Designing a minibinder against a DUF1493 family protein

A surface that mixes exposed aromatic rings with charged side chains poses two problems at once: a binder has to cover the greasy parts, and it has to avoid stripping water from charges without offering them partners. The target here, a DUF1493 family protein from the FCB group of bacteria, presented such a surface. Nothing was measured at the bench, and all structures and binding outcomes were computed.

Target sequence: MRMVMTIATRLEFARQLDKLRNSDISIDEFEEEYFSLTKGMKKDDLDLLLIQDIFFQVWHLYDDFSDDYLQIDEEINSDINRYICFLASNKKCEWPILEGILTTFLTFFTFGYYNKIRRKQLKKFGDLNAWPFISIQEYQNCREKNCREKNEGKE

Starting binder, 84 residues: GYREKAEKAADYALEIANQPDAREELREVARIFYDMFKDLLDRGASDEELRKLIYEFRAFLFILAWYFDDFDDDKITDMILALR

Predicted complex (target, then binder):
Amino acid sequence: MRMVMTIATRLEFARQLDKLRNSDISIDEFEEEYFSLTKGMKKDDLDLLLIQDIFFQVWHLYDDFSDDYLQIDEEINSDINRYICFLASNKKCEWPILEGILTTFLTFFTFGYYNKIRRKQLKKFGDLNAWPFISIQEYQNCREKNCREKNEGKE
Amino acid sequence: GYREKAEKAADYALEIANQPDAREELREVARIFYDMFKDLLDRGASDEELRKLIYEFRAFLFILAWYFDDFDDDKITDMILALR
Repeated sequence: MRMVMTIATRLEFARQLDKLRNSDISIDEFEEEYFSLTKGMKKDDLDLLLIQDIFFQVWHLYDDFSDDYLQIDEEINSDINRYICFLASNKKCEWPILEGILTTFLTFFTFGYYNKIRRKQLKKFGDLNAWPFISIQEYQNCREKNCREKNEGKE
Repeated sequence: GYREKAEKAADYALEIANQPDAREELREVARIFYDMFKDLLDRGASDEELRKLIYEFRAFLFILAWYFDDFDDDKITDMILALR
């Protein structure tokens, strides 16, 4: 039962990302739906941590104050496709949790510095271009599985 | 405008700094944000300076909501949404 609810939450967030990139919801609505979806989840839930990390990456794609809707280009669409693919899979995130980086952020007050440190530390573990997949091969394997399952009438 | 949002952010920062059952480390960060907002507002800082500080404060609120259980998540979430 826990795994079924976990998959449903990931699929709902993937739907929210799809709506955001299609301008079916505004950034304000996206943020509201994100908090509604994650309300009441345990802080150490691995799917919550994944969804928070993906939200963090998407937040970097828009301006907090001047954008009403996400501005889409080919690179952003490619990133969102990759995030949706991972969310729709049953794969668990293989990237490490960076416990010390929150303390560093609280010391320096800069979100841009936080992201720079995060990227530097994560480079040791995998291909950031494939994130949240650990490698491009894992992403391609997921895409092929999803395509095969659609042809067979599976989700 | 950004002055109104910065005033609201300062009020939120003070509220967080004064929560007695929260970790002192988190309260200290909120106090620093409050002081920084007050300084910018008192000296008539530009929209760009205000906007930058509000952005950093929103990031702090996300971290509180995501990683700490010291605060009511609904309250912190409401602050985040109000400051956009």

The binder made most of its contacts through its third and fourth helices. Each step mutated the reference, meaning the best design so far, and mutations were carried forward only when they improved on it.

Step 1 changed Tyr55 to Phe and Phe60 to His, both in helix 3. The predicted grip on the target neither tightened nor loosened. Phe55 kept the tyrosine's contacts with target Trp59, Asp64 and Phe111 and added Phe65, suggesting that the hydroxyl was dispensable. His60 let go of target Leu106, but binder Ile63 picked it up, perhaps in compensation.

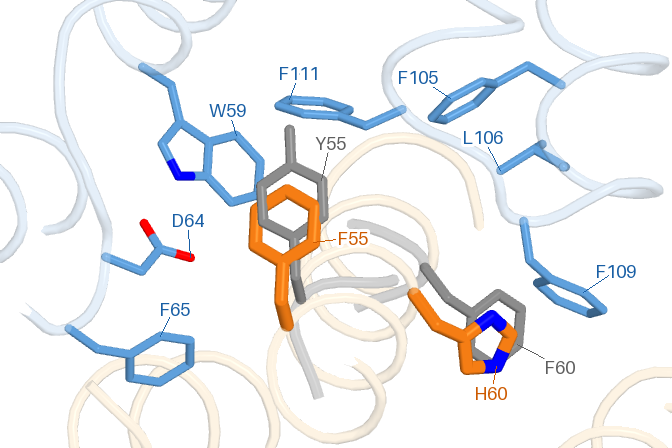
Tyr55 to Phe and Phe60 to His, old side chains gray and new ones orange, with target residues including Trp59, Leu106 and Phe111 in blue. These views use one predicted model apiece and draw its polar contacts as dashes; the discussion ignores those that don't recur across predictions.

Step 2 changed Tyr2 to Gln in helix 1 and Tyr67 to Met in helix 3. Given this pair, the model expected diminished binding. The tyrosines had rested against target Phe65 and Leu102, respectively. The variant could not be placed reliably on the target, so there were no new contacts to explain the loss.

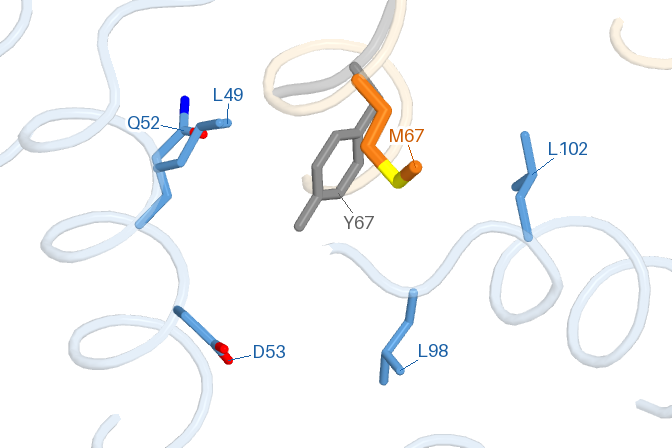
Tyr67 to Met, with target Leu49, Gln52 and Leu102.

Step 3 changed Val29 to Asn and Ile32 to Glu in helix 2. The computed consequence was strengthened binding, and this variant became the reference. Position 29 moved from target Leu106 to Phe109, while position 32 stayed against that same ring. These contacts did not reveal why two polar residues should do better beside a hydrophobic patch.

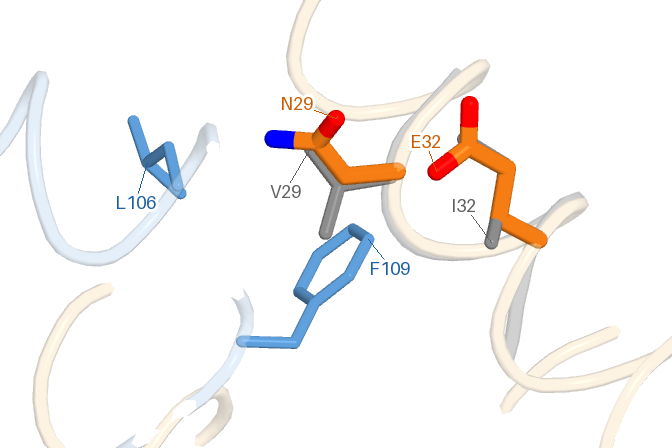
Val29 to Asn and Ile32 to Glu, with target Leu106 and Phe109.

Step 4 changed Ala59 to Phe in helix 3. The modelled grip tightened, and the mutation was kept. Alanine had reached only target Trp59 and Phe111, whereas the ring also met Phe56, Phe109, Thr110 and Tyr114. It probably filled an aromatic hollow that a methyl group had left mostly empty. Contacts nearby changed too: binder Glu25 and Leu26 settled on target Leu106, while binder Asn29 and Glu32 left target Phe109.

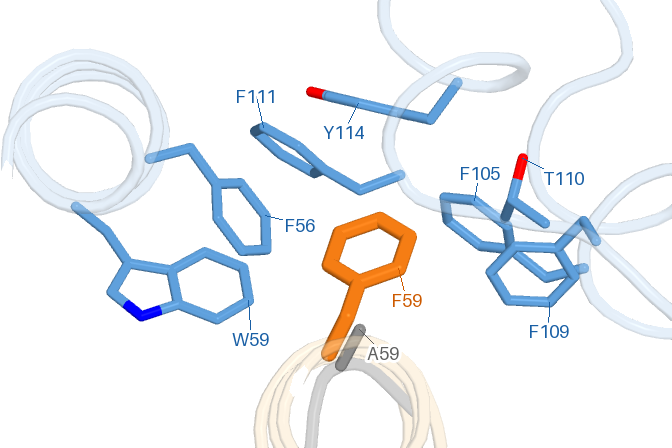
Ala59 to Phe, with target Phe56, Trp59, Phe111 and Tyr114.

Step 5 changed Glu25 to Trp and Leu26 to Phe in helix 2. With these mutations, the model expected greatly diminished binding. Both positions left target Leu106 for Phe105, which Phe26 only grazed, and binder Asn29 lost a hydrogen bond to the backbone of target Thr107. The rings may have been too bulky for the helix to sit as before.

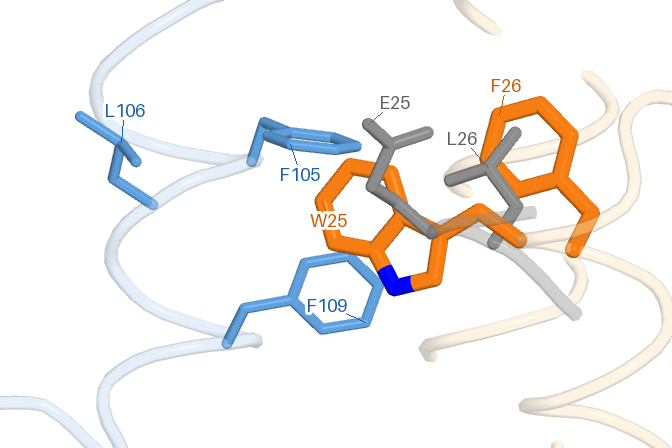
Glu25 to Trp and Leu26 to Phe, with target Phe105, Leu106 and Phe109.

Step 6 changed Asn29 to Thr and the C-terminal Arg84 to Gln. The predicted consequence was severely weakened binding. Arginine had formed a salt bridge with target Asp28 and hydrogen bonds to the backbone of Asp64 and Asp67. The shorter, neutral glutamine instead hydrogen-bonded to target Asp28 and Glu31. Thr29 lay against target Phe109 without asparagine's bonds to the target backbone, and the binder shifted position. Either loss of polar anchoring could have been responsible.

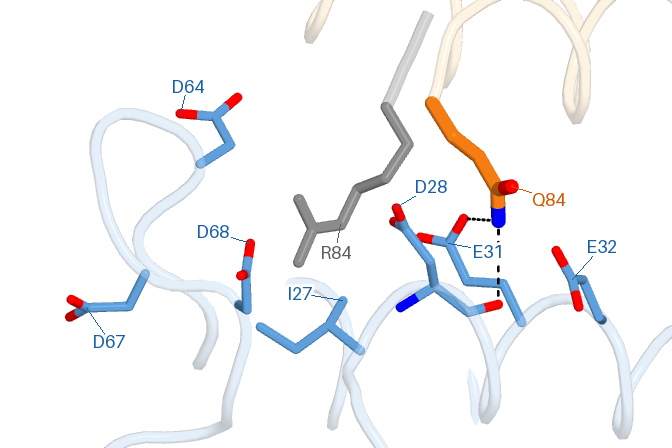
Arg84 to Gln, with target Asp28, Glu31, Asp64 and Asp67.

Step 7 changed Met36 to Lys in helix 2 and Trp66 to Phe in helix 3. The computed grip tightened, and both mutations entered the reference. Lys36 gave up methionine's contact with target Phe108, while Phe66 kept all of tryptophan's partners: target Tyr34, Phe35, Gln52, Phe55 and Phe56. Binder Phe59 now reached target Leu102, and binder Tyr67 reached target Leu49. A smaller ring may have let helix 3 seat better, although the credit could not be assigned to either mutation alone.

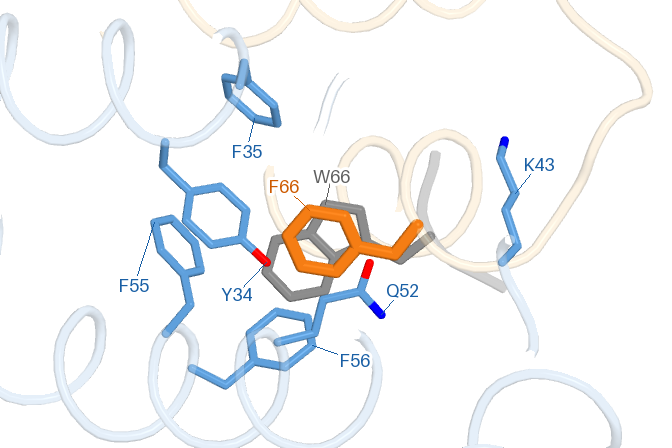
Trp66 to Phe, with target Tyr34, Phe35, Phe55 and Phe56.

Step 8 changed Glu32 to Val and Phe66 to Leu. Given these, the model expected much poorer binding. Position 32 had no lasting target contact before or after. Leu66 retained target Gln52 and Phe56 but lost Tyr34, Phe35 and Phe55, so the likelier cause was that leucine could not span this aromatic cluster.

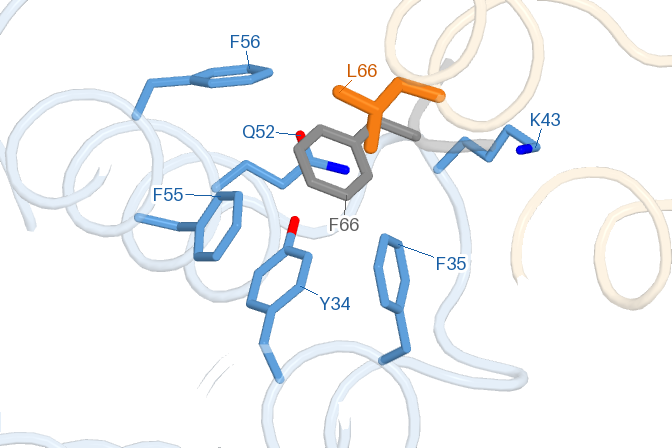
Phe66 to Leu, with target Tyr34, Phe35, Gln52 and Phe55.

Step 9 changed Phe33 to Met in helix 2 and Arg84 to Ser. The consequence, as modelled, was a large loss of binding. Met33 brushed target Phe109, where phenylalanine had by now held no stable contact. Ser84 replaced arginine's network with a hydrogen bond to target Asp28, and binder Arg58 lost its salt bridge to target Asp64. As in step 6, this acidic region seemed to favor a long, positive side chain.

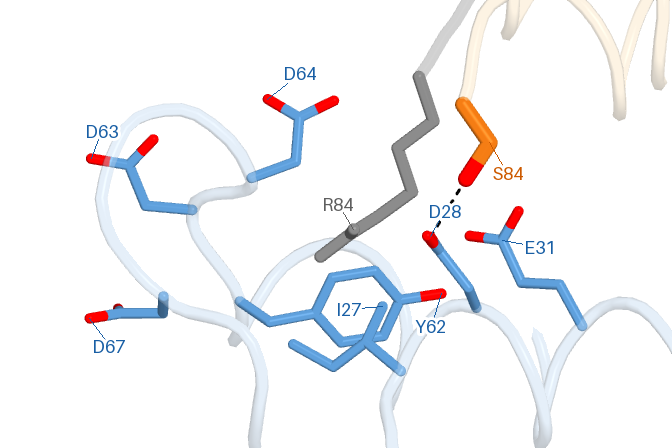
Arg84 to Ser, with target Ile27, Asp28, Asp64 and Asp67.

Step 10 changed Glu56 to Met and Phe59 to Met in helix 3. The predicted grip loosened sharply. Met56 still touched target Thr110 but lacked glutamate's hydrogen bond to the backbone of Phe111. Met59 stayed among the target's rings, gaining Phe105 and losing Leu102 and Thr110. Both the missing bond and the exchange of a flat ring for a flexible chain could have contributed.

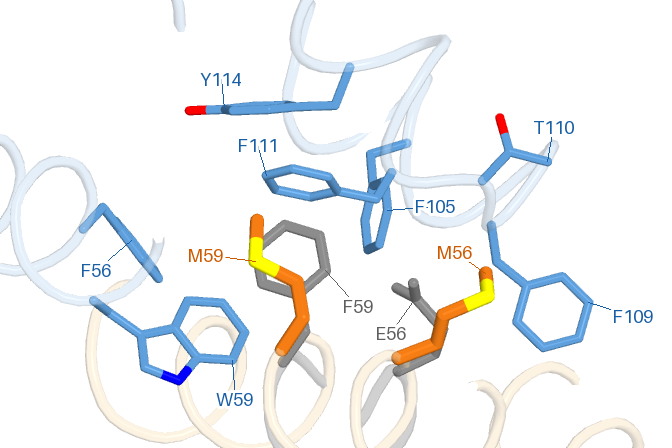
Glu56 to Met and Phe59 to Met, with target Trp59, Thr110 and Phe111.

Step 11 changed Glu56 to Val and Phe66 to Met. For this pair, the model expected greatly diminished binding. Val56 only skimmed the target, its side chain unable to accept a hydrogen bond. Met66 kept target Gln52 and made a backbone hydrogen bond to target Lys43, but lost every aromatic partner. Again a polar anchor and a ring had gone together, so their costs could not be separated.

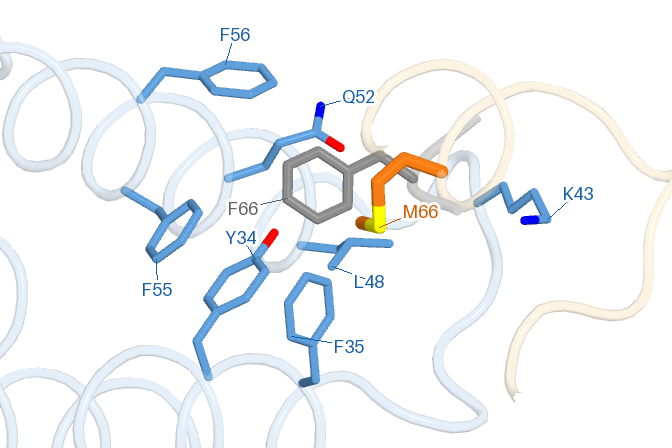
Phe66 to Met, with target Tyr34, Lys43, Gln52 and Phe55.

Step 12 changed Glu25 to Arg. The computed consequence was preserved binding, and the reference stood. Arg25 stayed on target Leu106 and added a hydrogen bond to the backbone of Thr104. Tolerance of a reversed charge suggested that the side chain's flexible carbon stem mattered more than its tip, and the extra bond brought no clear benefit.

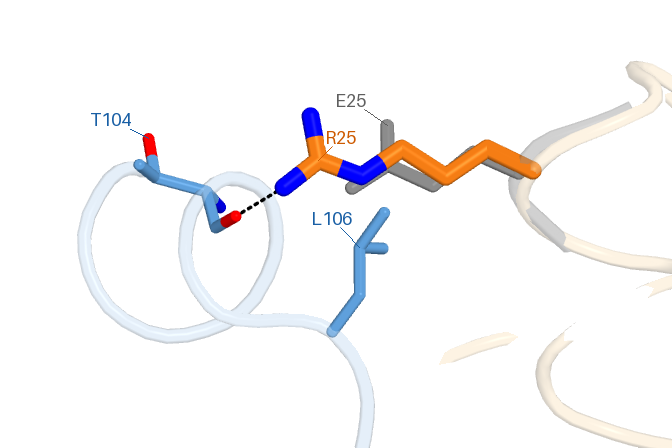
Glu25 to Arg, with target Thr104 and Leu106.

Step 13 changed Gly1 to Ser at the binder's N-terminus. The modelled grip stayed about the same. Neither residue engaged the target in a lasting way, which fitted a position outside the interface.

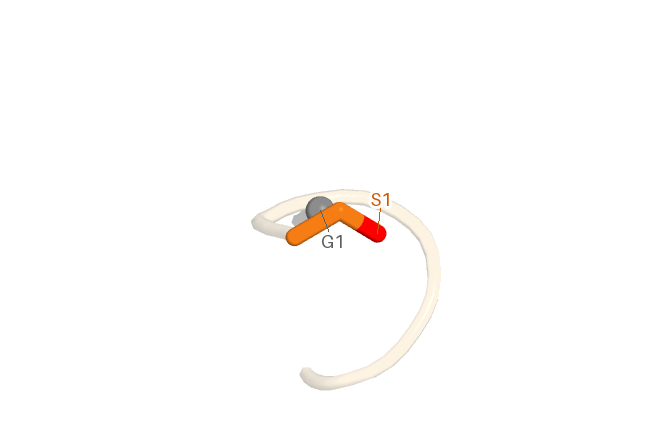
Gly1 to Ser, with no target residue near enough to be drawn.

Step 14 changed Glu56 to Thr and Phe66 to Trp. Given both, the model expected far weaker binding. Thr56 lost the hydrogen bond to target Phe111, and Trp66 met only target Gln52 and Phe56. Tryptophan had reached the whole aromatic cluster before step 7, so its size alone was an incomplete explanation. Losing the anchor at position 56 may have altered how the helix sat.

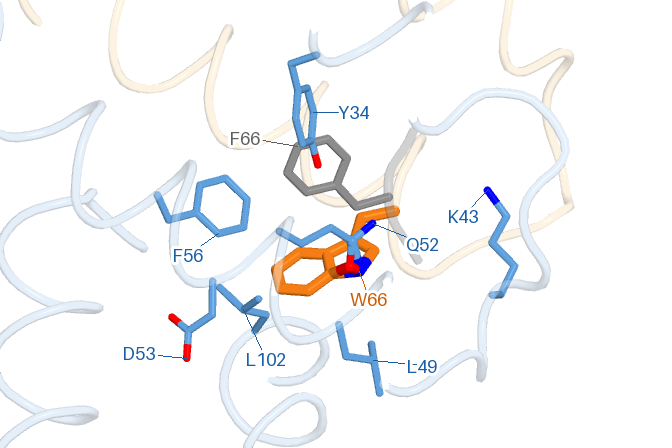
Phe66 to Trp, with target Tyr34, Gln52 and Phe56.

Step 15 changed Phe59 to Tyr. The predicted consequence was weakened binding. Tyr59 kept target Phe56, Trp59 and Phe111 but lost Leu102, Thr110 and Tyr114. Since the only chemical difference was a hydroxyl, the hollow probably lacked either room or a polar partner for it.

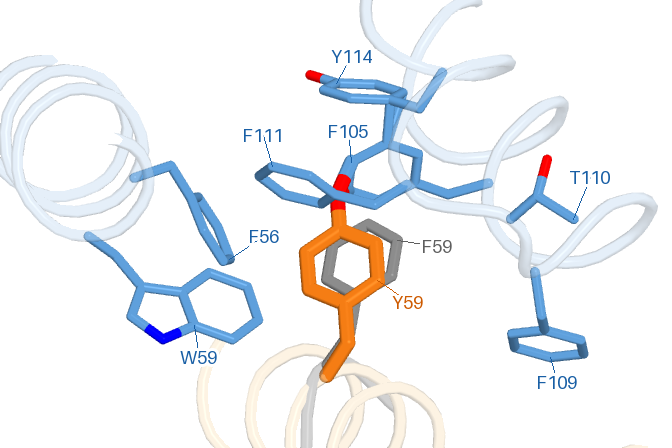
Phe59 to Tyr, with target Phe56, Trp59, Phe111 and Tyr114.

Step 16 changed Arg58 to Ile in helix 3 and Thr77 to Tyr in helix 4. The computed grip loosened greatly. Arginine had formed salt bridges with target Glu31 and Asp64, whereas isoleucine simply leaned on target Phe65. Position 77 touched target Phe35 in both designs. Depriving two carboxylates of a positive partner was the more evident cost, though tyrosine's bulk could have added to it.

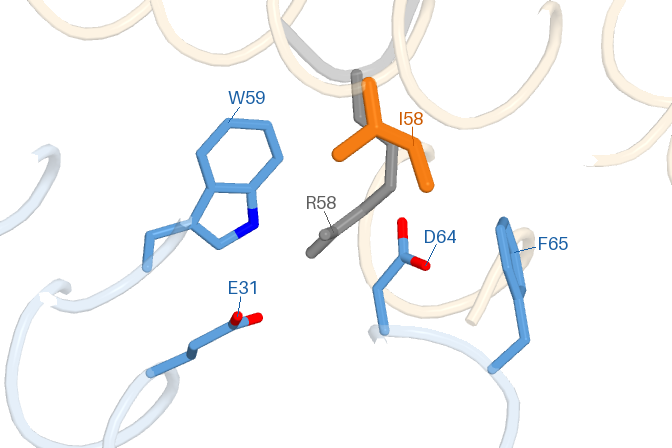
Arg58 to Ile, with target Glu31, Asp64 and Phe65.

Step 17 changed Phe59 to Val and Phe62 to Val, one turn apart on helix 3. With two valines, the model expected diminished binding. Val59 reached only target Trp59 and Phe111, as alanine once had. Val62 kept target Phe56 and Trp59 but lost Phe35 and Phe55. The short, branched side chains presumably left space unfilled, and valine also tends to suit helices poorly.

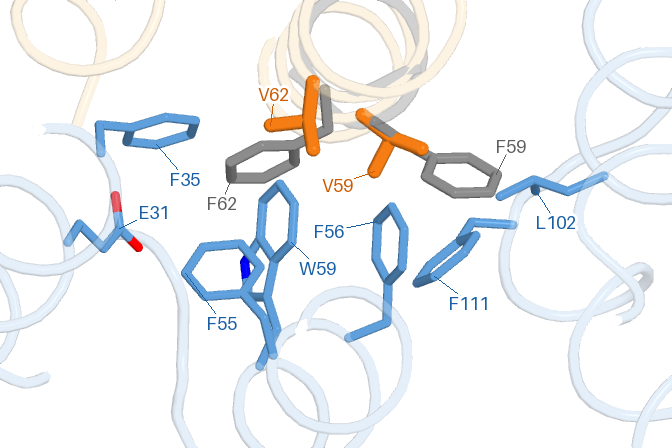
Phe59 to Val and Phe62 to Val, with target Phe35, Phe55, Trp59 and Phe111.

Step 18 changed Phe33 to Pro. The modelled consequence was essentially unchanged binding, so the mutation was not kept. Neither residue held a stable target contact. Proline usually disturbs a helix, so this result was weak grounds for using it in one.

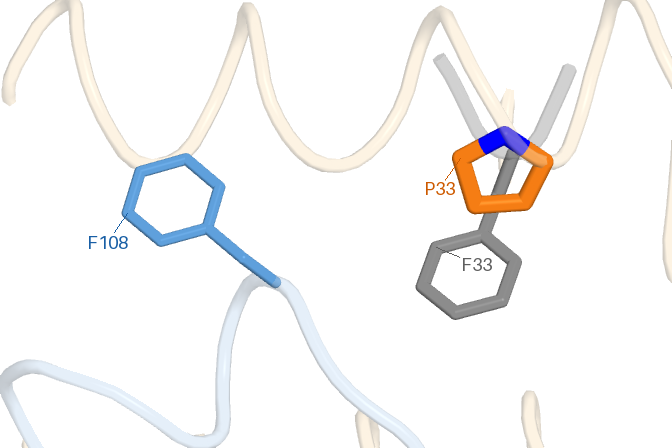
Phe33 to Pro, with target Phe108.

The best design overall was the reference set in step 7, carrying Val29 to Asn, Ile32 to Glu, Met36 to Lys, Ala59 to Phe and Trp66 to Phe. It was predicted to bind far better than the start, and its interface was modelled with confidence.

Final binder: GYREKAEKAADYALEIANQPDAREELRENAREFYDKFKDLLDRGASDEELRKLIYEFRFFLFILAFYFDDFDDDKITDMILALR

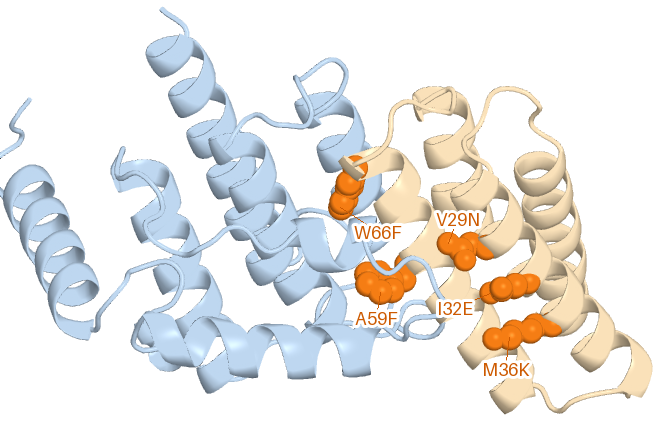
The final complex, with the target pale blue, the binder pale orange and side chains that differ from the start as orange spheres.

The predictions favored a binder with an aromatic face on helix 3, where Phe59, Phe62 and Phe66 met the target's own rings. The evidence was cleanest at position 59, where phenylalanine beat both alanine and tyrosine in single mutations. Around that face, they favored charged anchors: Glu56 for the backbone of target Phe111, Arg58 for target Glu31 and Asp64, and Arg84 for target Asp28 and the nearby loop backbone. Support for these anchors, as for positions 62 and 66, came from paired mutations. Binder Arg51, Asp73 and Asp74 supplied further salt bridges that were never varied.

Helix 2 accepted polar residues at positions 29, 32 and 36, and either charge at 25. The changes to avoid, by these predictions, were paired bulky rings at 25 and 26, aliphatic replacements for the central phenylalanines, a hydroxyl on the ring at 59, joint loss of Tyr2 and Tyr67, and neutral substitutes for Glu56, Arg58 or Arg84.